Engineer: The target is a GNAT family N-acetyltransferase: MQNIKIIQEKLTAKGIKLVIKEKKKEIGRVYLYFLNNDLHKKPFCYFEDLFVAKNFRRKGVGTRLVRESIKLAKKNKCYKIVATSRHFNETAHVFYKWLGFKNHGLEFRVDLPHA

The starting nanobody, numbered sequentially like the target, is: QVQLVESGGGLVQAGGSLRLSCAASGSDDDPDLWGWYRQAPGKERELVAAILVDGGIYYADSVKGRFTISRDNAKNTVYLQMNSLKPEDTAVYYCNFQKLLGGTFNGPVKTYWGKGTPVTVSS

Modelled complex:
């Protein structure tokens, strides 16, 4: 036990940004990361940083981005899509549940202050 | 500052109906989320129904088919029509109004809660 070394084995991932523009301005966007390891035959999709400009929130932009993200994750043969949200953000919680996400567990975070 | 005033709670027999109202004042903008939560004694607060700015309407499984949420824009009021009430619906019902600050769903929010309106459903 005393001389056990950690060995690093590299993995690769890919990312896609979905973006909606109006008159060359980004009015909505989201980032998707497709992640795989040797324990699973299929990748999963990590869904991050959904944004909708304030004056476009009543026009279904967020819904389109999420639905397209789920479609793209299926096309990439993902077995799941994962999003996170902060505890206080009831809007995001309800929005994701409405679109078919479930509260599956907790996110834990450590801030890394070396920047 | 947004202020929320709930009304319409009370005592009702099982099988009966109540209509809750939540009137908002002091806001220039529509919320991103406007809805109802409930909390029974000794239990965690749970979502009942909500209207999203995108037009979506969410209901908890325990109330689907029995409760209807609606909004009157002219009165700046959200309603919860509660039909076929059961003793397990007994709780304090809270109105919730939330705005996303900026455009990011992972960013800061501003949250307003009403004082709550008690609902008791007797057998």
């Amino acid at each position: 036990m005393q001389n056990i070394k950690i060995i690093q084995e590299k993995l690769t991932a890919k990312g896609i940004k979905l973006v909606i523009k109006e008159k060359k301005k980004e009015i909505g966007r989201v980032y998707l990361y497709f992640l795989n390891n040797d324990l699973h035959k299929k990748p999963f999709c990590y869904f991050e940083d959904l944004f909708v400009a304030k004056n476009f929130r009543r026009k279904g932009v967020g819904t389109r981005l999420v639905r397209e993200s789920i479609k793209l994750a299926k096309k990439n043969k993902c077995y799941k899509i994962v999003a996170t949200s902060r505890h206080f953000n009831e809007t995001a919680h309800v929005f994701y549940k409405w679109l078919g996400f479930k509260n599956h567990g907790l996110e834990f975070r450590v801030d890394l202050p070396h920047a | 500052q947004v202020q929320l005033v709930e009304s319409g709670g009370g005592l009702v027999q099982a099988g009966g109906s109540l209509r809750l109202s939540c009137a908002a004042s002091g806001s220039d903008d529509d919320p991103d989320l406007w809805g109802w939560y409930r909390q029974a004694p000794g239990k965690e607060r749970e979502l009942v129904a909500a209207i999203l700015v995108d037009g979506g309407i969410y209901y908890a499984d325990s109330v689907k088919g029995r409760f209807t949420i609606s909004r009157d824009n002219a009165k700046n009021t959200v309603y919860l029509q509660m039909n076929s009430l059961k003793p397990e619906d007994t709780a304090v019902y809270y109105c919730n109004f939330q705005k996303l600050l900026g455009g990011t769903f992972n960013g800061p929010v501003k949250t307003y809660w009403g004082k709550g309106t008690p609902v008791t459903v007797s057998s």

Analyst: All structures and outcomes here are computed predictions, not assay results.

Engineer: In the binder's CDR3, Phe105 rests against target Leu50, Val52, Ala92 and Phe95. Could F105M weaken the interaction?

Analyst: Unlikely; predicted binding stays similar, so the parent, our best design so far, stands. Methionine keeps the backbone hydrogen bonds and most of the packing, suggesting that a ring is dispensable.

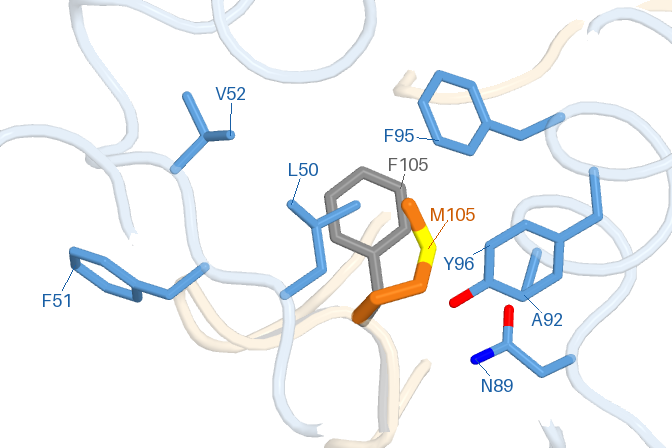
F105M near target Leu50 and Phe95, with the old side chain gray, the new one orange and target residues blue. Dashes in these pictures mark polar contacts in a single prediction; a bond that most other predictions lack is treated as absent in the text.

Engineer: CDR1's Asp32 touches target Thr91 and forms a salt bridge with target Arg57. What does D32V do to binding?

Analyst: Predicted strength drops sharply, and no reliable pose emerges. Losing the charge pair is the likely cause.

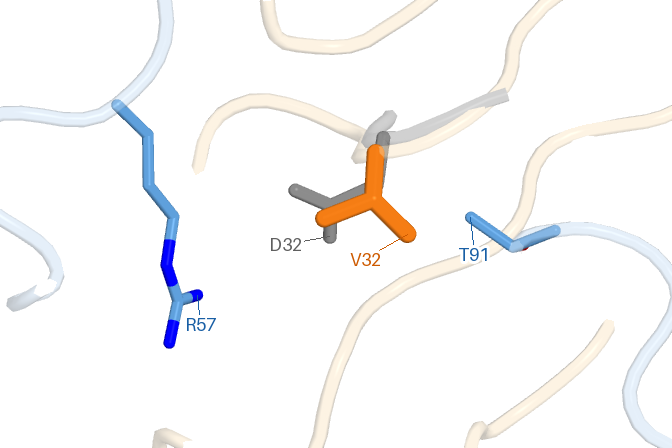
D32V beside target Arg57 and Thr91.

Engineer: The backbone of CDR3's Gly102 hydrogen-bonds to target Arg57, and binder Phe105 occupies its hydrophobic patch. With G102D/F105Y, would binding get stronger?

Analyst: Yes, it is predicted to, and this becomes the parent. Tyrosine keeps phenylalanine's contacts, while aspartate only grazes the target. Binder Thr104 now meets target Phe51, and binder Asn106 bonds to target Asp49. The loop may settle better, but neither change can take sole credit.

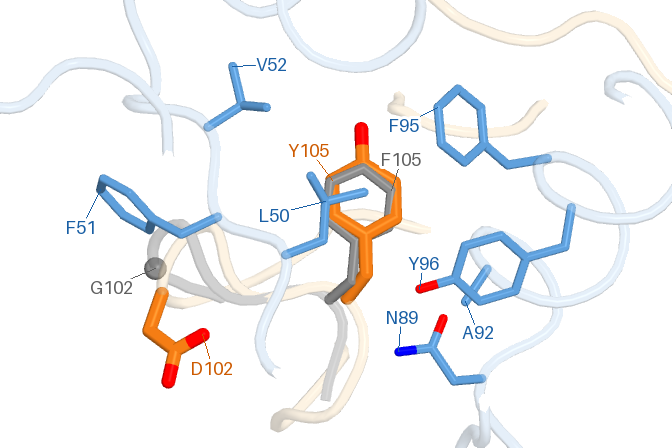
G102D/F105Y near target Leu50, Phe51 and Phe95.

Engineer: CDR3's Leu100 touches target Thr91, its backbone bonding to target Arg57. Does L100K raise, lower or preserve binding?

Analyst: It lowers predicted binding. Lysine leaves the threonine and lies against the arginine, where like charges probably repel.

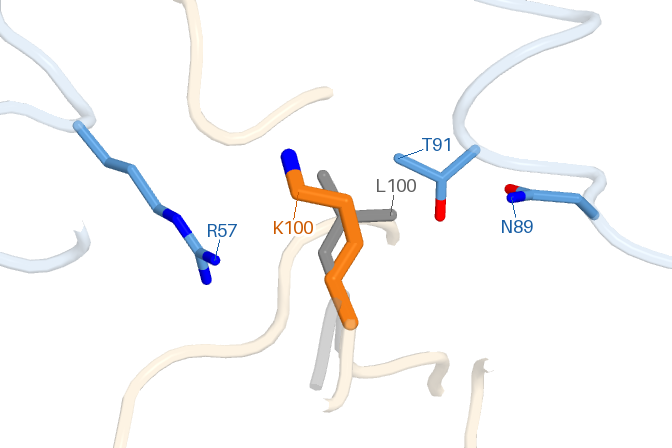
L100K near target Arg57 and Thr91.

Engineer: CDR1's Leu33 lies against target Glu90, Thr91 and Val94, sharing the threonine with binder Leu100. Might L33K/L100D bind more poorly?

Analyst: Yes, much poorer binding is expected, despite new salt bridges from lysine to target Glu90 and aspartate to target Arg57. Partly burying two charges may cost more than those pairs repay.

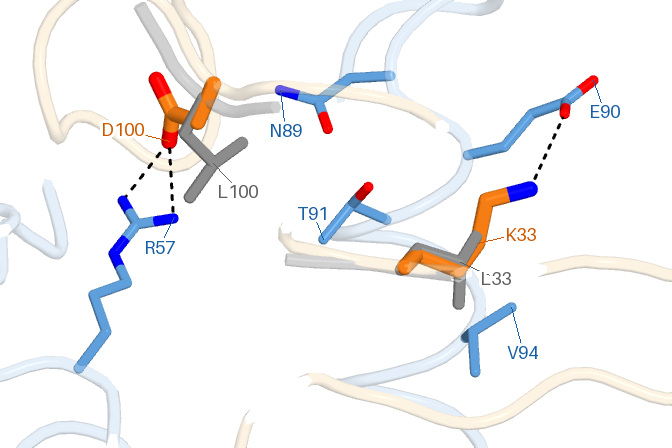
L33K/L100D near target Arg57, Glu90 and Val94.

Engineer: L33H/G107S replaces that same Leu33 and a CDR3 glycine that skims target Arg86 and Asn89. Could it weaken the interaction?

Analyst: Yes, severe weakening is predicted, with no dependable pose. Histidine may fit badly or serine may distort the loop; their effects cannot be separated.

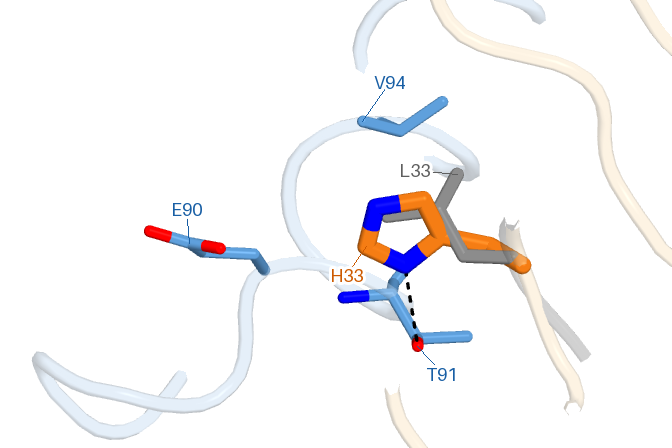
L33H beside target Glu90, Thr91 and Val94.

Engineer: CDR2's Gly55 has no lasting contact, while binder Tyr105 sits among target Leu50, Val52, Ala92 and Phe95. What is the impact of G55M/Y105I?

Analyst: Computed binding strength decreases. Methionine reaches target Gly62, Phe95 and Trp98, and isoleucine trades target Val52 for Thr91. A side chain branched near the backbone may suit position 105 poorly, though either change could be responsible.

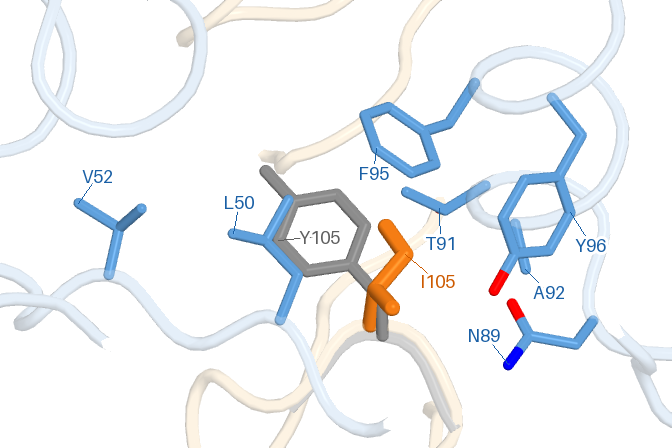
Y105I near target Leu50, Val52 and Thr91.

Engineer: CDR3's Val109 touches target Phe88 and Asn89. If the binder carried Y105I/V109W, again replacing that tyrosine, would binding strengthen?

Analyst: No, it is predicted to weaken. Tryptophan adds target Arg86, isoleucine swaps target Val52 for Tyr96, and binder Asn106 loses its bond to target Asp49. Isoleucine is the common suspect, but is never tested alone.

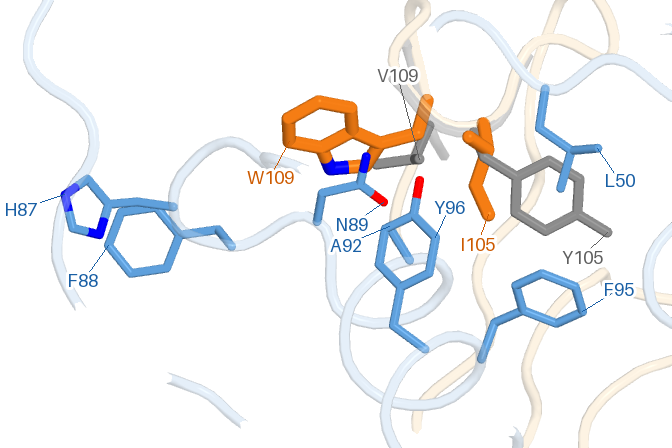
Y105I/V109W near target Phe88, Asn89 and Tyr96.

Engineer: CDR3's Gly103 pairs backbones with target Val52, and binder Leu100 touches target Thr91. Does L100Y/G103N raise, lower or preserve binding?

Analyst: It greatly lowers predicted binding, leaving the pose uncertain. The loop may need glycine's flexibility, or tyrosine may be too bulky.

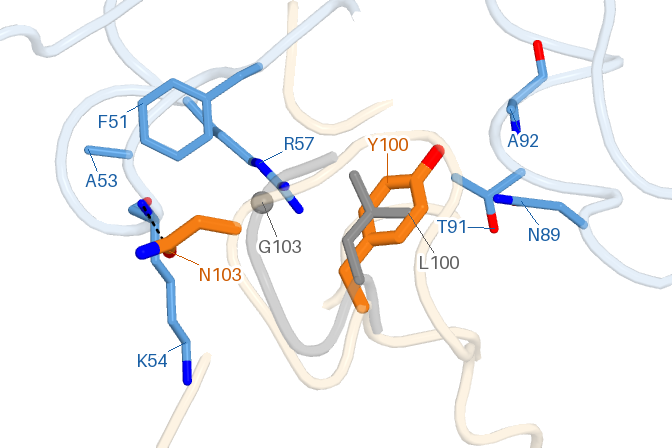
L100Y/G103N near target Phe51, Arg57 and Thr91.

Engineer: Might L100F alone, at that same threonine contact, bind more poorly?

Analyst: Yes, poorer binding is expected. Phenylalanine keeps leucine's contacts, but binder Tyr105 loses target Ala92 and binder Asn106 loses target Asp49. The ring may displace the loop.

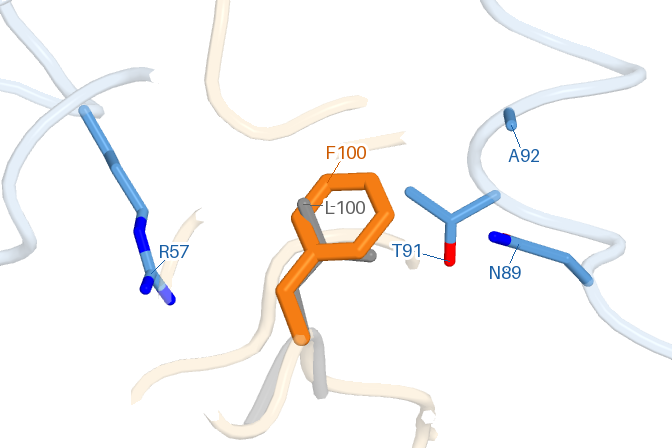
L100F near target Arg57, Thr91 and Ala92.

Engineer: CDR2's Gly56 brushes target Trp98, and CDR3's Thr104 leans on target Phe51. Could G56P/T104N weaken the interaction?

Analyst: Unlikely; it is predicted to strengthen it, giving a new parent. Proline settles against the tryptophan, asparagine hydrogen-bonds to target Asp49, and binder Asn106 bonds to the backbones of target Asp49 and Thr84. Both the packing and the polar network may help.

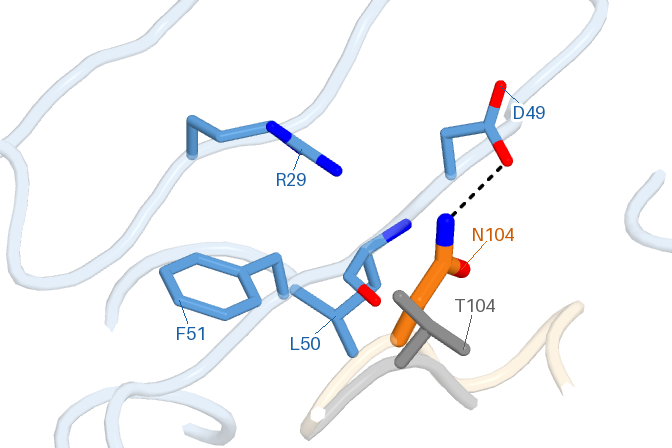
T104N beside target Asp49 and Phe51.

Engineer: CDR2's Val53 touches target Arg57, and binder Asn104 holds target Asp49. How does V53S/N104S affect binding?

Analyst: Modelled strength decreases. Both serines scarcely reach the target, and binder Asn106 loses its two new bonds. Serine may be too short at either site.

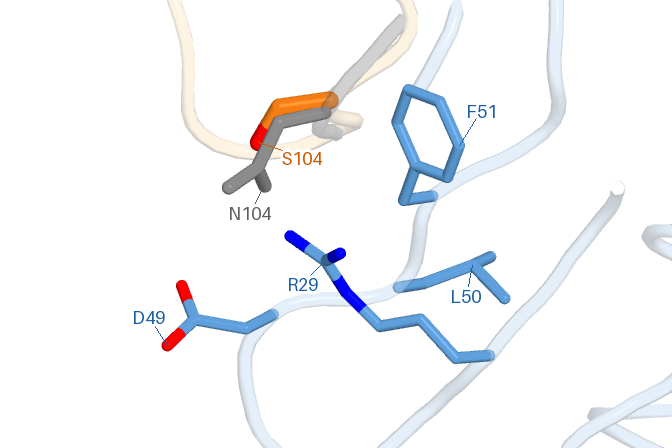
N104S near target Asp49, Leu50 and Phe51.

Engineer: CDR2's Tyr58 rests on target Val94, and binder Gly103 pairs with target Val52. Would Y58G/G103R bind more strongly?

Analyst: No, predicted binding weakens greatly. Position 58 loses its contact, and the new arginine lies against target Phe51, Lys54 and Arg57. Lost packing and charge repulsion are both plausible causes.

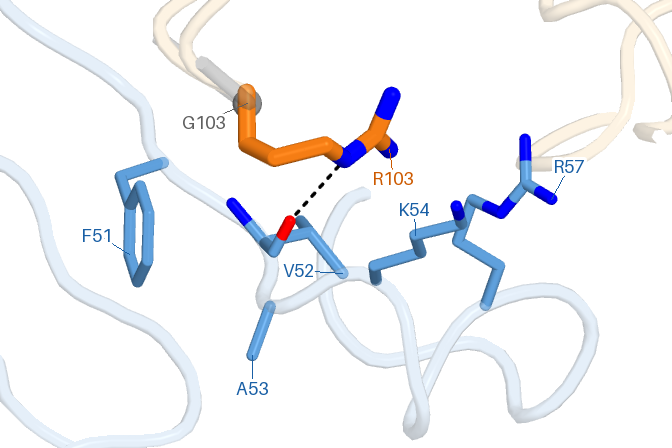
G103R near target Phe51, Lys54 and Arg57.

Engineer: Binder Pro56 and Asn104 contact target Trp98 and Asp49, respectively. Does P56M/N104W raise, lower or preserve binding?

Analyst: It lowers computed binding sharply. Both contacts survive and methionine adds target Phe95, but binder Asn106 again loses its bonds to the target backbone. Tryptophan's bulk may disturb that network, though methionine could contribute.

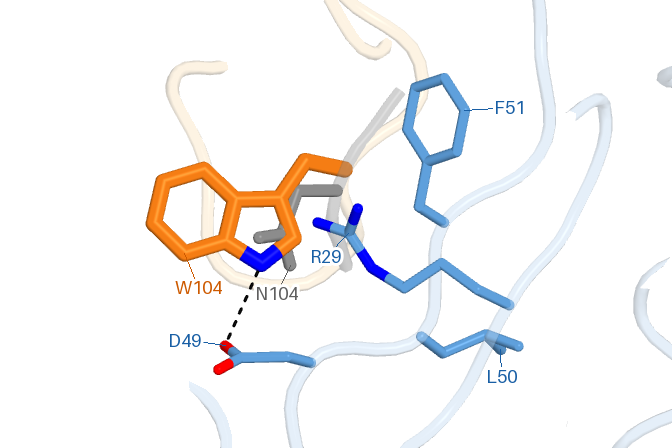
N104W near target Arg29 and Asp49.

Engineer: Might P56I alone, replacing the proline against target Trp98, bind more poorly?

Analyst: No; better binding is predicted, and it becomes the parent. Isoleucine touches both target Phe95 and Trp98, probably covering their aromatic surface more fully. Binder Tyr37, Leu47 and Tyr58 also gain contacts along that helix.

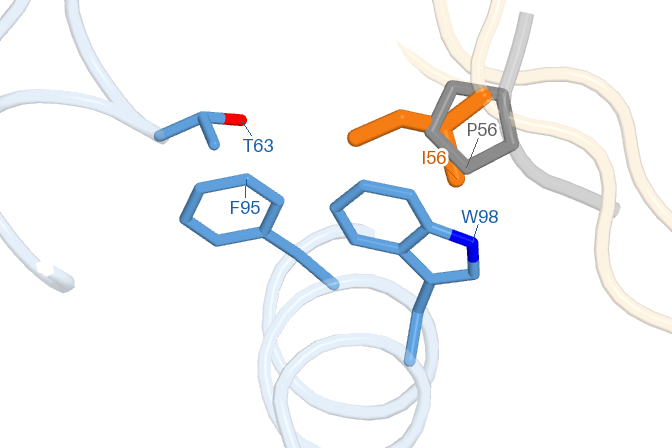
P56I beside target Phe95 and Trp98.

Engineer: CDR1's Asp29 forms a salt bridge with target Lys54, and binder Tyr58 spans target Val94, Lys97 and Trp98. Could D29S/Y58M weaken the interaction?

Analyst: Unlikely; predicted binding is similar, so the parent stays. Serine loses contact, but binder Asp28 takes over the bridge, apparently compensating, and methionine keeps tyrosine's partners.

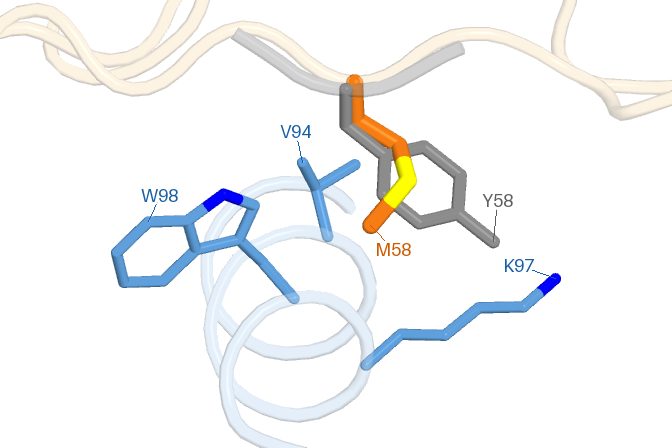
Y58M beside target Val94, Lys97 and Trp98.

Engineer: Which design is best overall?

Analyst: The one carrying G56I/G102D/T104N/F105Y, predicted to bind far better than the start: QVQLVESGGGLVQAGGSLRLSCAASGSDDDPDLWGWYRQAPGKERELVAAILVDGIIYYADSVKGRFTISRDNAKNTVYLQMNSLKPEDTAVYYCNFQKLLDGNYNGPVKTYWGKGTPVTVSS

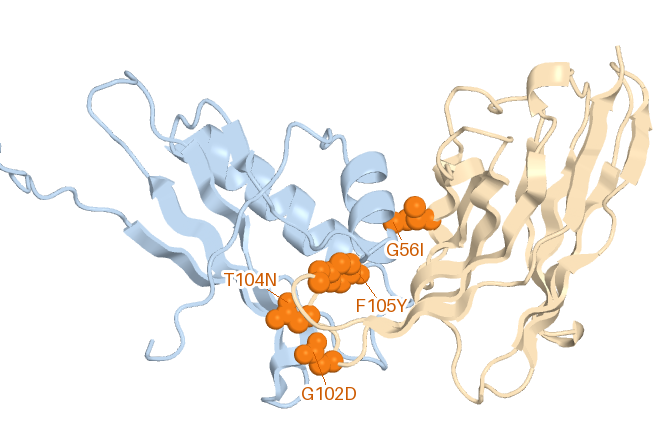
The final complex, with the target pale blue, the binder pale orange and side chains that differ from the start as orange spheres.

Engineer: What does this target want from a binder?

Analyst: The predictions favor hydrophobic cover for the target helix bearing Thr91, Val94, Phe95 and Trp98. On the binder, that means isoleucine at 56, leucine at 100 and probably 33, and tyrosine or methionine at 58. They also favor binder Asp32 opposite target Arg57, whereas binder Asp29 looks replaceable. Binder Tyr37 and Gln98 hydrogen-bond around target Glu90, though their importance is untested.

In CDR3, they favor Gly103 pairing with the target backbone, Asn104 and Asn106 bonding around target Asp49, and an aromatic residue or methionine at 105.

They disfavor removing the acid at binder position 32 and placing lysine or a ring at 100. On the weaker evidence of paired changes, they also disfavor polar residues at 33, glycine at 58, any side chain at 103, serine or tryptophan at 104, and isoleucine at 105. Extra contacts alone, even salt bridges, do not ensure stronger predicted binding.